Fitting a nanobody to a DUF3048 domain-containing protein

A surface rich in charges and hydroxyl groups is comfortable in water, and a binder has to make up for the water it displaces. That was the problem posed by a patch of strands and loops on a DUF3048 domain-containing protein from Eubacteriales, where acidic, basic and small polar side chains mingled with a few hydrophobic ones.

The target sequence, possibly one domain of the protein, was: MRKTQNSQTQKKAEKVNLSYSAEYKSYYEYDADKKLYFRFRNGKPHIERQTEEQLTTKNIIIQKVKNYDIKGDQYGRQEVNTVGSGEGYYITNGKCIEITWSKSSRTERTKYLDSEGKEIVLNPGQTWIQIFPVSGKIEIE

The binder, a nanobody (VHH), started as: DVQLVESGGGLVQPGGSLRLSCAASESISGINRLAWYRQGPGEQRELVAVIFRTGKTNYADSVKGRFTISRDNAKNMVYLLMSNLRPEDTAVYYCNRGLLAPWGQGTQVTVSS

Here is the predicted structure of the unmutated complex.
Amino acid sequence: MRKTQNSQTQKKAEKVNLSYSAEYKSYYEYDADKKLYFRFRNGKPHIERQTEEQLTTKNIIIQKVKNYDIKGDQYGRQEVNTVGSGEGYYITNGKCIEITWSKSSRTERTKYLDSEGKEIVLNPGQTWIQIFPVSGKIEIE
Amino acid sequence: DVQLVESGGGLVQPGGSLRLSCAASESISGINRLAWYRQGPGEQRELVAVIFRTGKTNYADSVKGRFTISRDNAKNMVYLLMSNLRPEDTAVYYCNRGLLAPWGQGTQVTVSS
Repeated sequence: MRKTQNSQTQKKAEKVNLSYSAEYKSYYEYDADKKLYFRFRNGKPHIERQTEEQLTTKNIIIQKVKNYDIKGDQYGRQEVNTVGSGEGYYITNGKCIEITWSKSSRTERTKYLDSEGKEIVLNPGQTWIQIFPVSGKIEIE
Repeated sequence: DVQLVESGGGLVQPGGSLRLSCAASESISGINRLAWYRQGPGEQRELVAVIFRTGKTNYADSVKGRFTISRDNAKNMVYLLMSNLRPEDTAVYYCNRGLLAPWGQGTQVTVSS
């Protein structure tokens, strides 16, 4: 199993709140027994339509972007709003680290860098990438 | 906690250049990441440039090609060389280690004719 980061300060991340407006709130809660984050939207479990089960993820990347359109689909706007460089968080196993994201052009993949400038190594499992405006509120507990 | 003190701001005409300095109270040789941020009137603070201990750098798209971040570990200094300045570069500039570290007072850069 790969490590995410050995030399970087990690903060507790058992509750992750992302709110841009009254209409767009995402919340993740870590379950230590299952080692998964359970996703909530606007105060309710976020249920996958096809399976009718609550969405879960192993890892979360929060990518903070400037000029994010609050009316846009957070999942569908990554490429348009993500050229350049900015800040974010990598959240896994109940902990988070600060990261720098970098995307040199629309056709290049986004790189997520740790505090040493090295690409992070994701823990095995699903990773949910949350594109989030710098003007929004992020609370990590 | 290391204290970081920004200086070198001022009034400059469009197209001009300015070098900002960030003096650290302690050695920065062990600090993996140092960055410049800015906050314009009525705007949120944004990342401008980052430099890692390895010398690797990244820039916000709006300043790429015009700004250069550097660090001098021997002098405990971080610099931001700004060239071809534009009115939209007007902001208070801050030097910091990351989002979770305390912020200094910053240094004002005003680009106006």

Every structure, and every verdict on whether a mutation strengthened, weakened or maintained binding, was computed rather than measured. Each variant was made from the template, meaning the best design up to that point. Residues are numbered sequentially along each chain, not by an antibody scheme.

Thr54His, in the binder's CDR2, outperformed the starting design in silico. The starting nanobody could not be placed reliably on the target, and the new histidine made no consistent contact, so the contacts did not explain the gain. This variant became the template.

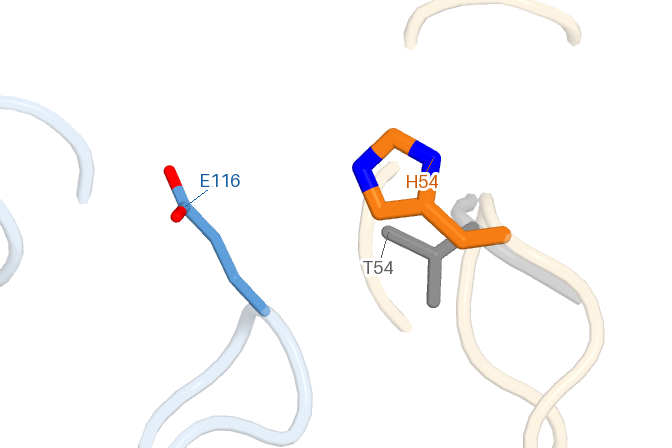
Thr54His near target Glu116, with the old side chain in gray, the new one in orange and the target in blue. Here and below, any dashes link polar atoms that lie close in one sampled model; only those that persist from model to model count as bonds in the text.

Arg33Ser, in CDR1, underperformed the template by a wide margin. The arginine had formed a hydrogen bond with target Thr100, whereas the serine variant had no dependable binding mode. Serine can also form hydrogen bonds, but probably lacked the reach.

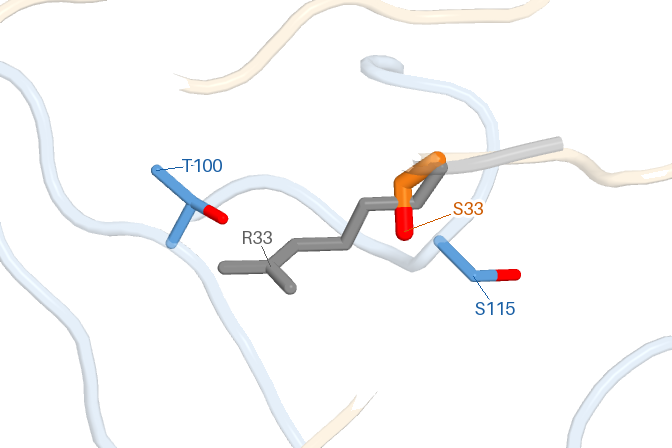
Arg33Ser overlaid on the template's pose, with target Thr100 and Ser115.

Asn58Leu, in CDR2, greatly outperformed the template in silico and was carried forward. Asparagine had hydrogen-bonded to Ser102 on a target strand, and leucine rested against that same residue. An exposed hydrogen bond often earns little because water offers an equivalent, so covering this spot with a well-fitting nonpolar group may have been worth more.

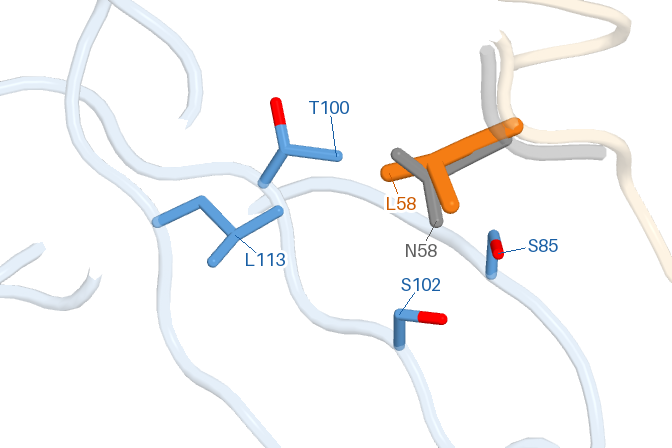
Asn58Leu with target Ser85, Thr100, Ser102 and Leu113.

With Arg33Phe, the variant underperformed badly. In the updated template, binder Arg33 made a salt bridge to target Glu87 as well as its hydrogen bond to Thr100. A phenyl ring can supply neither interaction, and the modelled complex became uncertain.

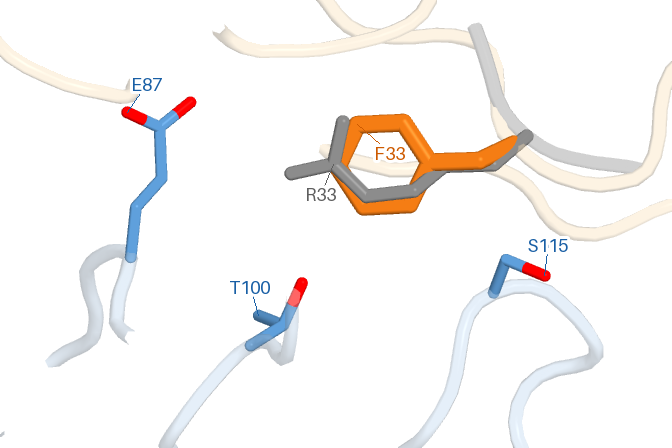
Arg33Phe with target Glu87, Thr100 and Ser115.

Arg33Tyr also underperformed by a large margin. Tyrosine lay against target Ser115 instead of bonding to Glu87 and Thr100, while binder Leu58 picked up contact with Thr100. The added packing apparently could not replace the arginine's polar interactions.

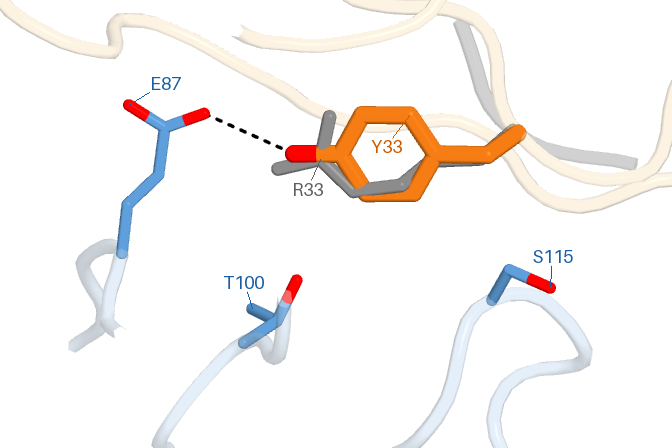
Arg33Tyr beside target Glu87, Thr100 and Ser115.

The CDR2 mutation Phe52Leu heavily underperformed in silico. The phenylalanine had covered target Leu113 and the loop residues Ser115, Glu116 and Gly117, and with leucine no convincing arrangement emerged. Since leucine is hydrophobic too, the ring's broad, flat face was probably what mattered.

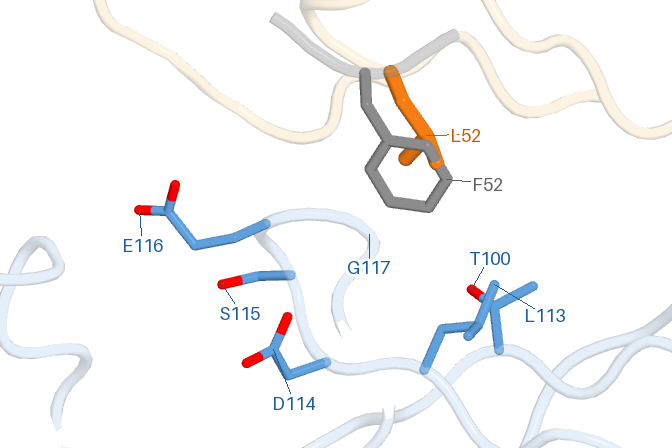
Phe52Leu with target Thr100 and the stretch from Leu113 to Gly117.

Gly98Tyr, in CDR3, underperformed the template severely. The binder's glycine had only grazed target Glu87 and Glu98. Tyrosine merely brushed target Thr100, the nanobody shifted, and binder Leu99 lost its contact with target Tyr89. This suggested that the original arrangement had no room for a large ring there.

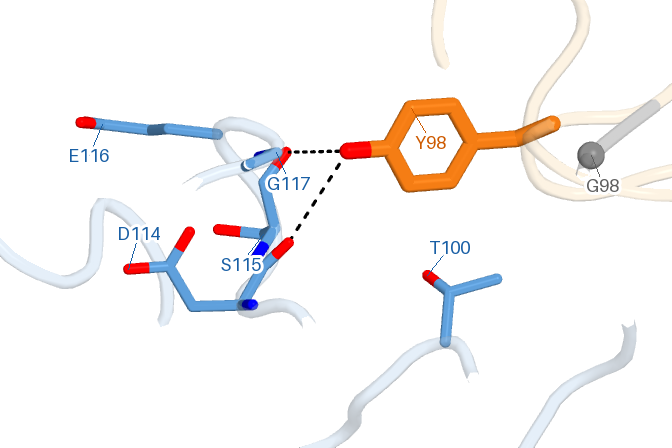
Gly98Tyr, with the template overlaid on the variant's pose, beside target Thr100 and Asp114 to Gly117.

Arg33Glu reversed a charge in CDR1 and strongly underperformed. The variant had no trustworthy placement on the target. A carboxylate cannot reproduce the arginine's salt bridge and would be expected to repel target Glu87.

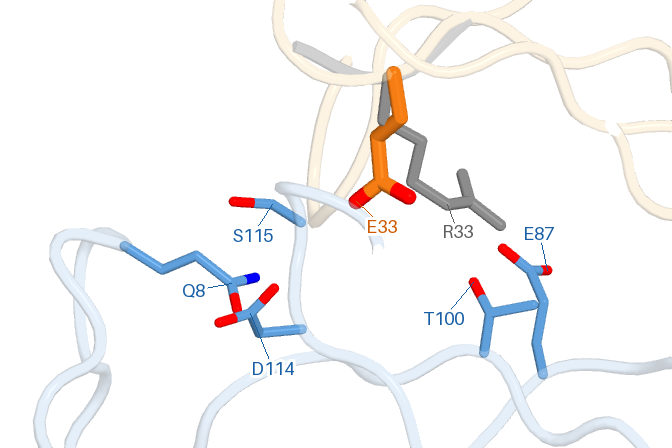
Arg33Glu overlaid on the template's pose, with target Gln8, Glu87, Thr100, Asp114 and Ser115.

Leu99Lys, in CDR3, underperformed in silico. Leucine had nestled against target Glu87 and Tyr89 while its backbone hydrogen-bonded to target Glu98. Lysine kept the backbone bond and the Glu87 contact, but lost Tyr89 and brought its positive charge close to target Lys64. Either change could have been costly, even with acidic residues nearby.

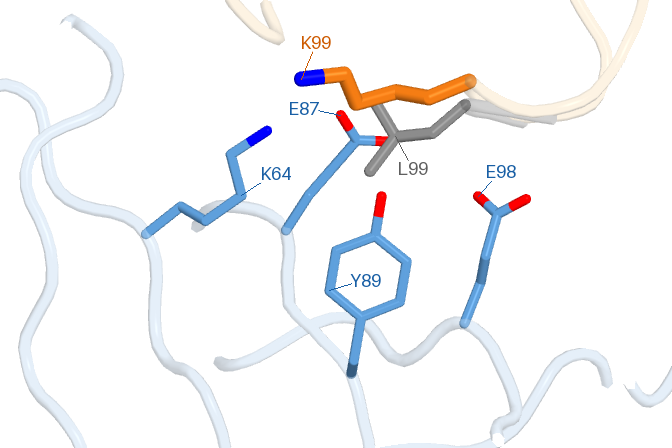
Leu99Lys with target Lys64, Glu87, Tyr89 and Glu98.

Leu58Trp underperformed the template by a long way. The leucine's fit against target Ser102 gave way to a complex that could not be modelled with confidence. The indole was plausibly too bulky for this part of the surface.

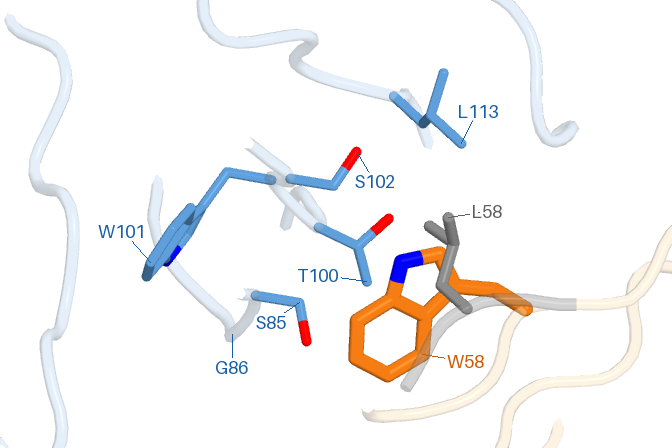
Leu58Trp among target Ser85, Gly86, Thr100, Trp101, Ser102 and Leu113.

The Arg33Val variant greatly underperformed. Short and nonpolar, valine had no means of replacing the arginine's bonds to target Glu87 and Thr100, and the nanobody's position was left in doubt.

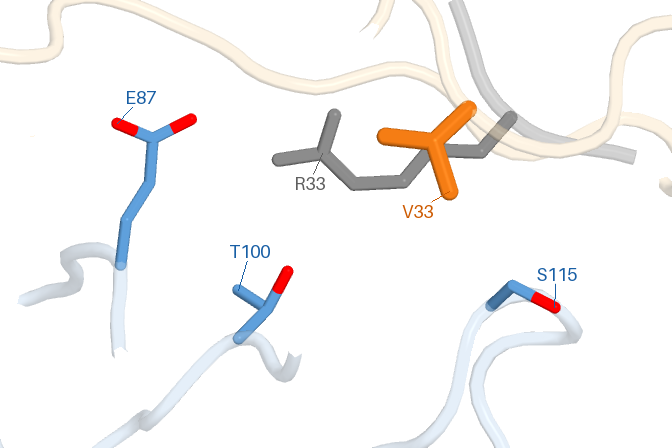
Arg33Val near target Glu87, Thr100 and Ser115.

Arg33Gly removed that side chain altogether and underperformed sharply, again without a reliable pose. Glycine adds no bulk that could clash, which pointed to the missing bonds with target Glu87 and Thr100, although a more flexible loop may have contributed.

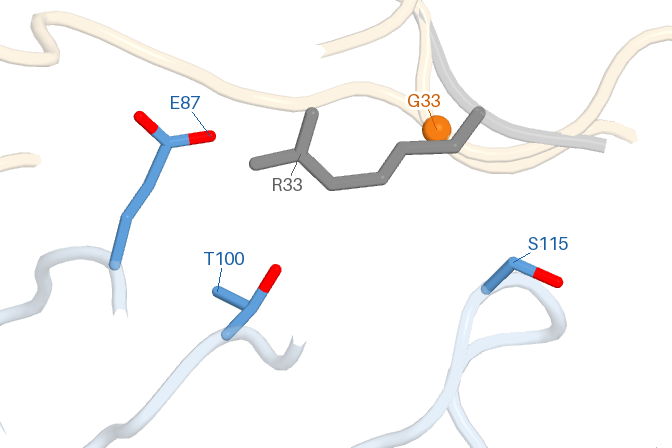
Arg33Gly overlaid on the template's pose, with target Glu87, Thr100 and Ser115.

Leu58Ile, an exchange of isomers, underperformed in silico. Isoleucine leaned on target Thr100 rather than Ser102. Nearby, binder Tyr59 lost its backbone-to-backbone hydrogen bond with target Ser85, and binder Asp61 lost contact with target Val83. Moving the branch point closer to the main chain seemed to unsettle the neighbouring segment.

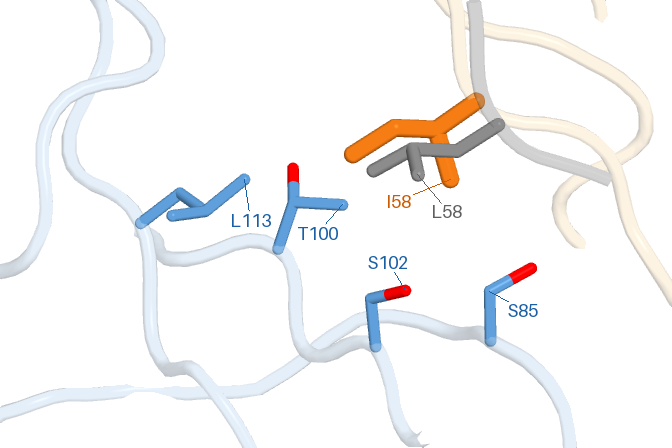
Leu58Ile with target Ser85, Thr100, Ser102 and Leu113.

Arg33Asn underperformed by a wide margin, and no clear binding mode was found. Its amide can donate hydrogen bonds, but it presumably lacked both the length and the charge with which arginine engaged target Thr100 and Glu87.

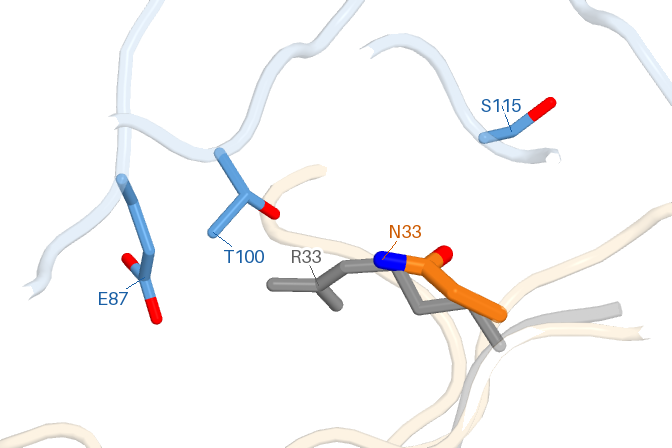
Arg33Asn alongside target Glu87, Thr100 and Ser115.

With Leu58Gln, the design heavily underperformed the template. Where leucine had sat against target Ser102, glutamine left the complex poorly defined. Together with the asparagine, tryptophan and isoleucine results, this implied that the position needed both nonpolar character and a particular shape.

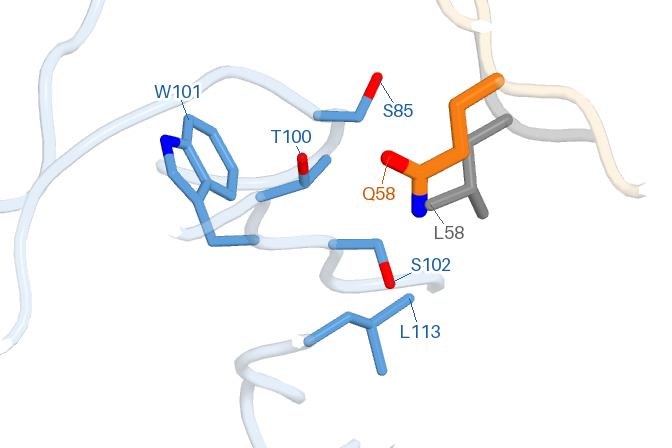
Leu58Gln with target Ser85, Thr100, Trp101, Ser102 and Leu113.

Leu99Ile performed about level with the template and was not adopted. Isoleucine preserved the packing against target Glu87 and Tyr89 and the backbone hydrogen bond to target Glu98, and it also packed against Glu98. Unlike binder position 58, this CDR3 site appeared to accept either branching pattern.

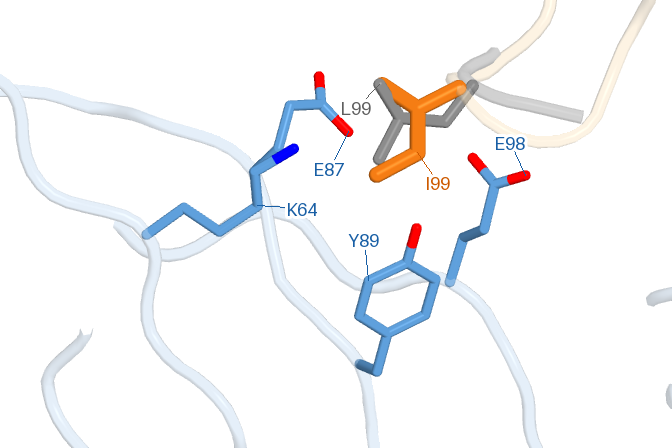
Leu99Ile beside target Lys64, Glu87, Tyr89 and Glu98.

Leu100Trp, in CDR3, outperformed the template in silico and replaced it. Leucine had touched target Lys11 and Glu98, with a backbone hydrogen bond to the latter. Tryptophan retained all of this and spread onto target Thr9, Tyr89, Cys96 and Ile97. The indole probably helped by covering a partly hydrophobic surface beyond leucine's reach.

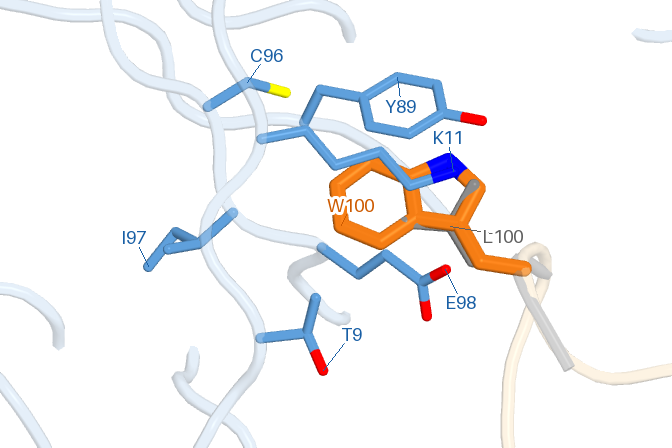
Leu100Trp among target Thr9, Lys11, Tyr89, Cys96, Ile97 and Glu98.

Asn32Ala, in CDR1, roughly matched the template, which stayed unchanged. Asparagine had rested on target Glu116, whereas alanine contacted target Ser115, and binder Arg53 gained a salt bridge to Glu116. The changes may have offset one another, or the new ion pair may have added little in competition with water.

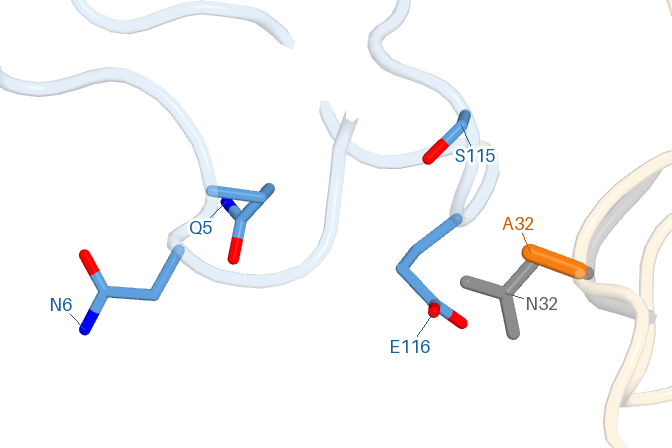
Asn32Ala with target Gln5, Asn6, Ser115 and Glu116.

The best design overall was Thr54His + Asn58Leu + Leu100Trp, which far outperformed the starting nanobody in silico and had a confidently predicted interface.

Its sequence was: DVQLVESGGGLVQPGGSLRLSCAASESISGINRLAWYRQGPGEQRELVAVIFRHGKTLYADSVKGRFTISRDNAKNMVYLLMSNLRPEDTAVYYCNRGLWAPWGQGTQVTVSS

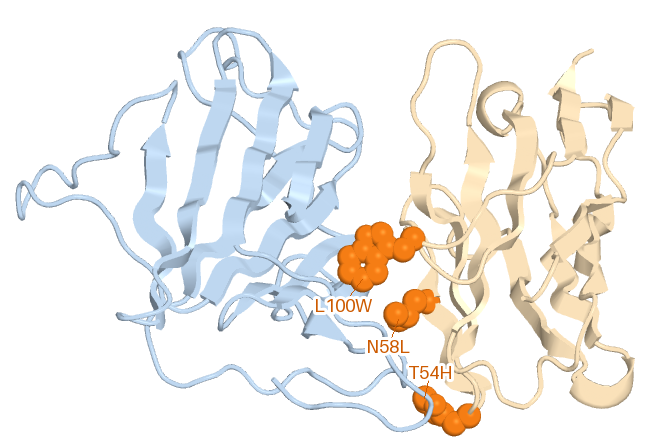
The final complex, with the target in pale blue, the binder in pale orange and the side chains of Thr54His + Asn58Leu + Leu100Trp as orange spheres.

For this target, the predictions favored a long, positively charged side chain flanked by well-fitted hydrophobic ones. Binder Arg33, which in the final model paired with target Glu87 and Glu98 and hydrogen-bonded to Thr100, tolerated none of the replacements tried. Elsewhere on the binder, they favored phenylalanine at 52 against the target's Leu113 to Gly117 stretch, leucine at 58 against Ser102, leucine or isoleucine at 99 against Glu87 and Tyr89, and tryptophan at 100 across the patch around Tyr89 and Ile97. Histidine was preferred to threonine at 54 for no evident reason, and position 32 accepted asparagine or alanine.

The modelled interface also included backbone hydrogen bonds from binder Tyr59 to target Ser85, and from binder Leu99 and Trp100 to target Glu98. The nanobody's framework took part too, with Tyr37 bonding to target Glu87, and Glu43 and Glu46 pairing with target Lys66, though no mutation tested those residues. The predictions argued against giving up the binder's Arg33, trading the ring at 52 for leucine, putting a polar, oversized or beta-branched side chain at 58, replacing Gly98 with a large ring, or placing a positive charge at 99 beside target Lys64.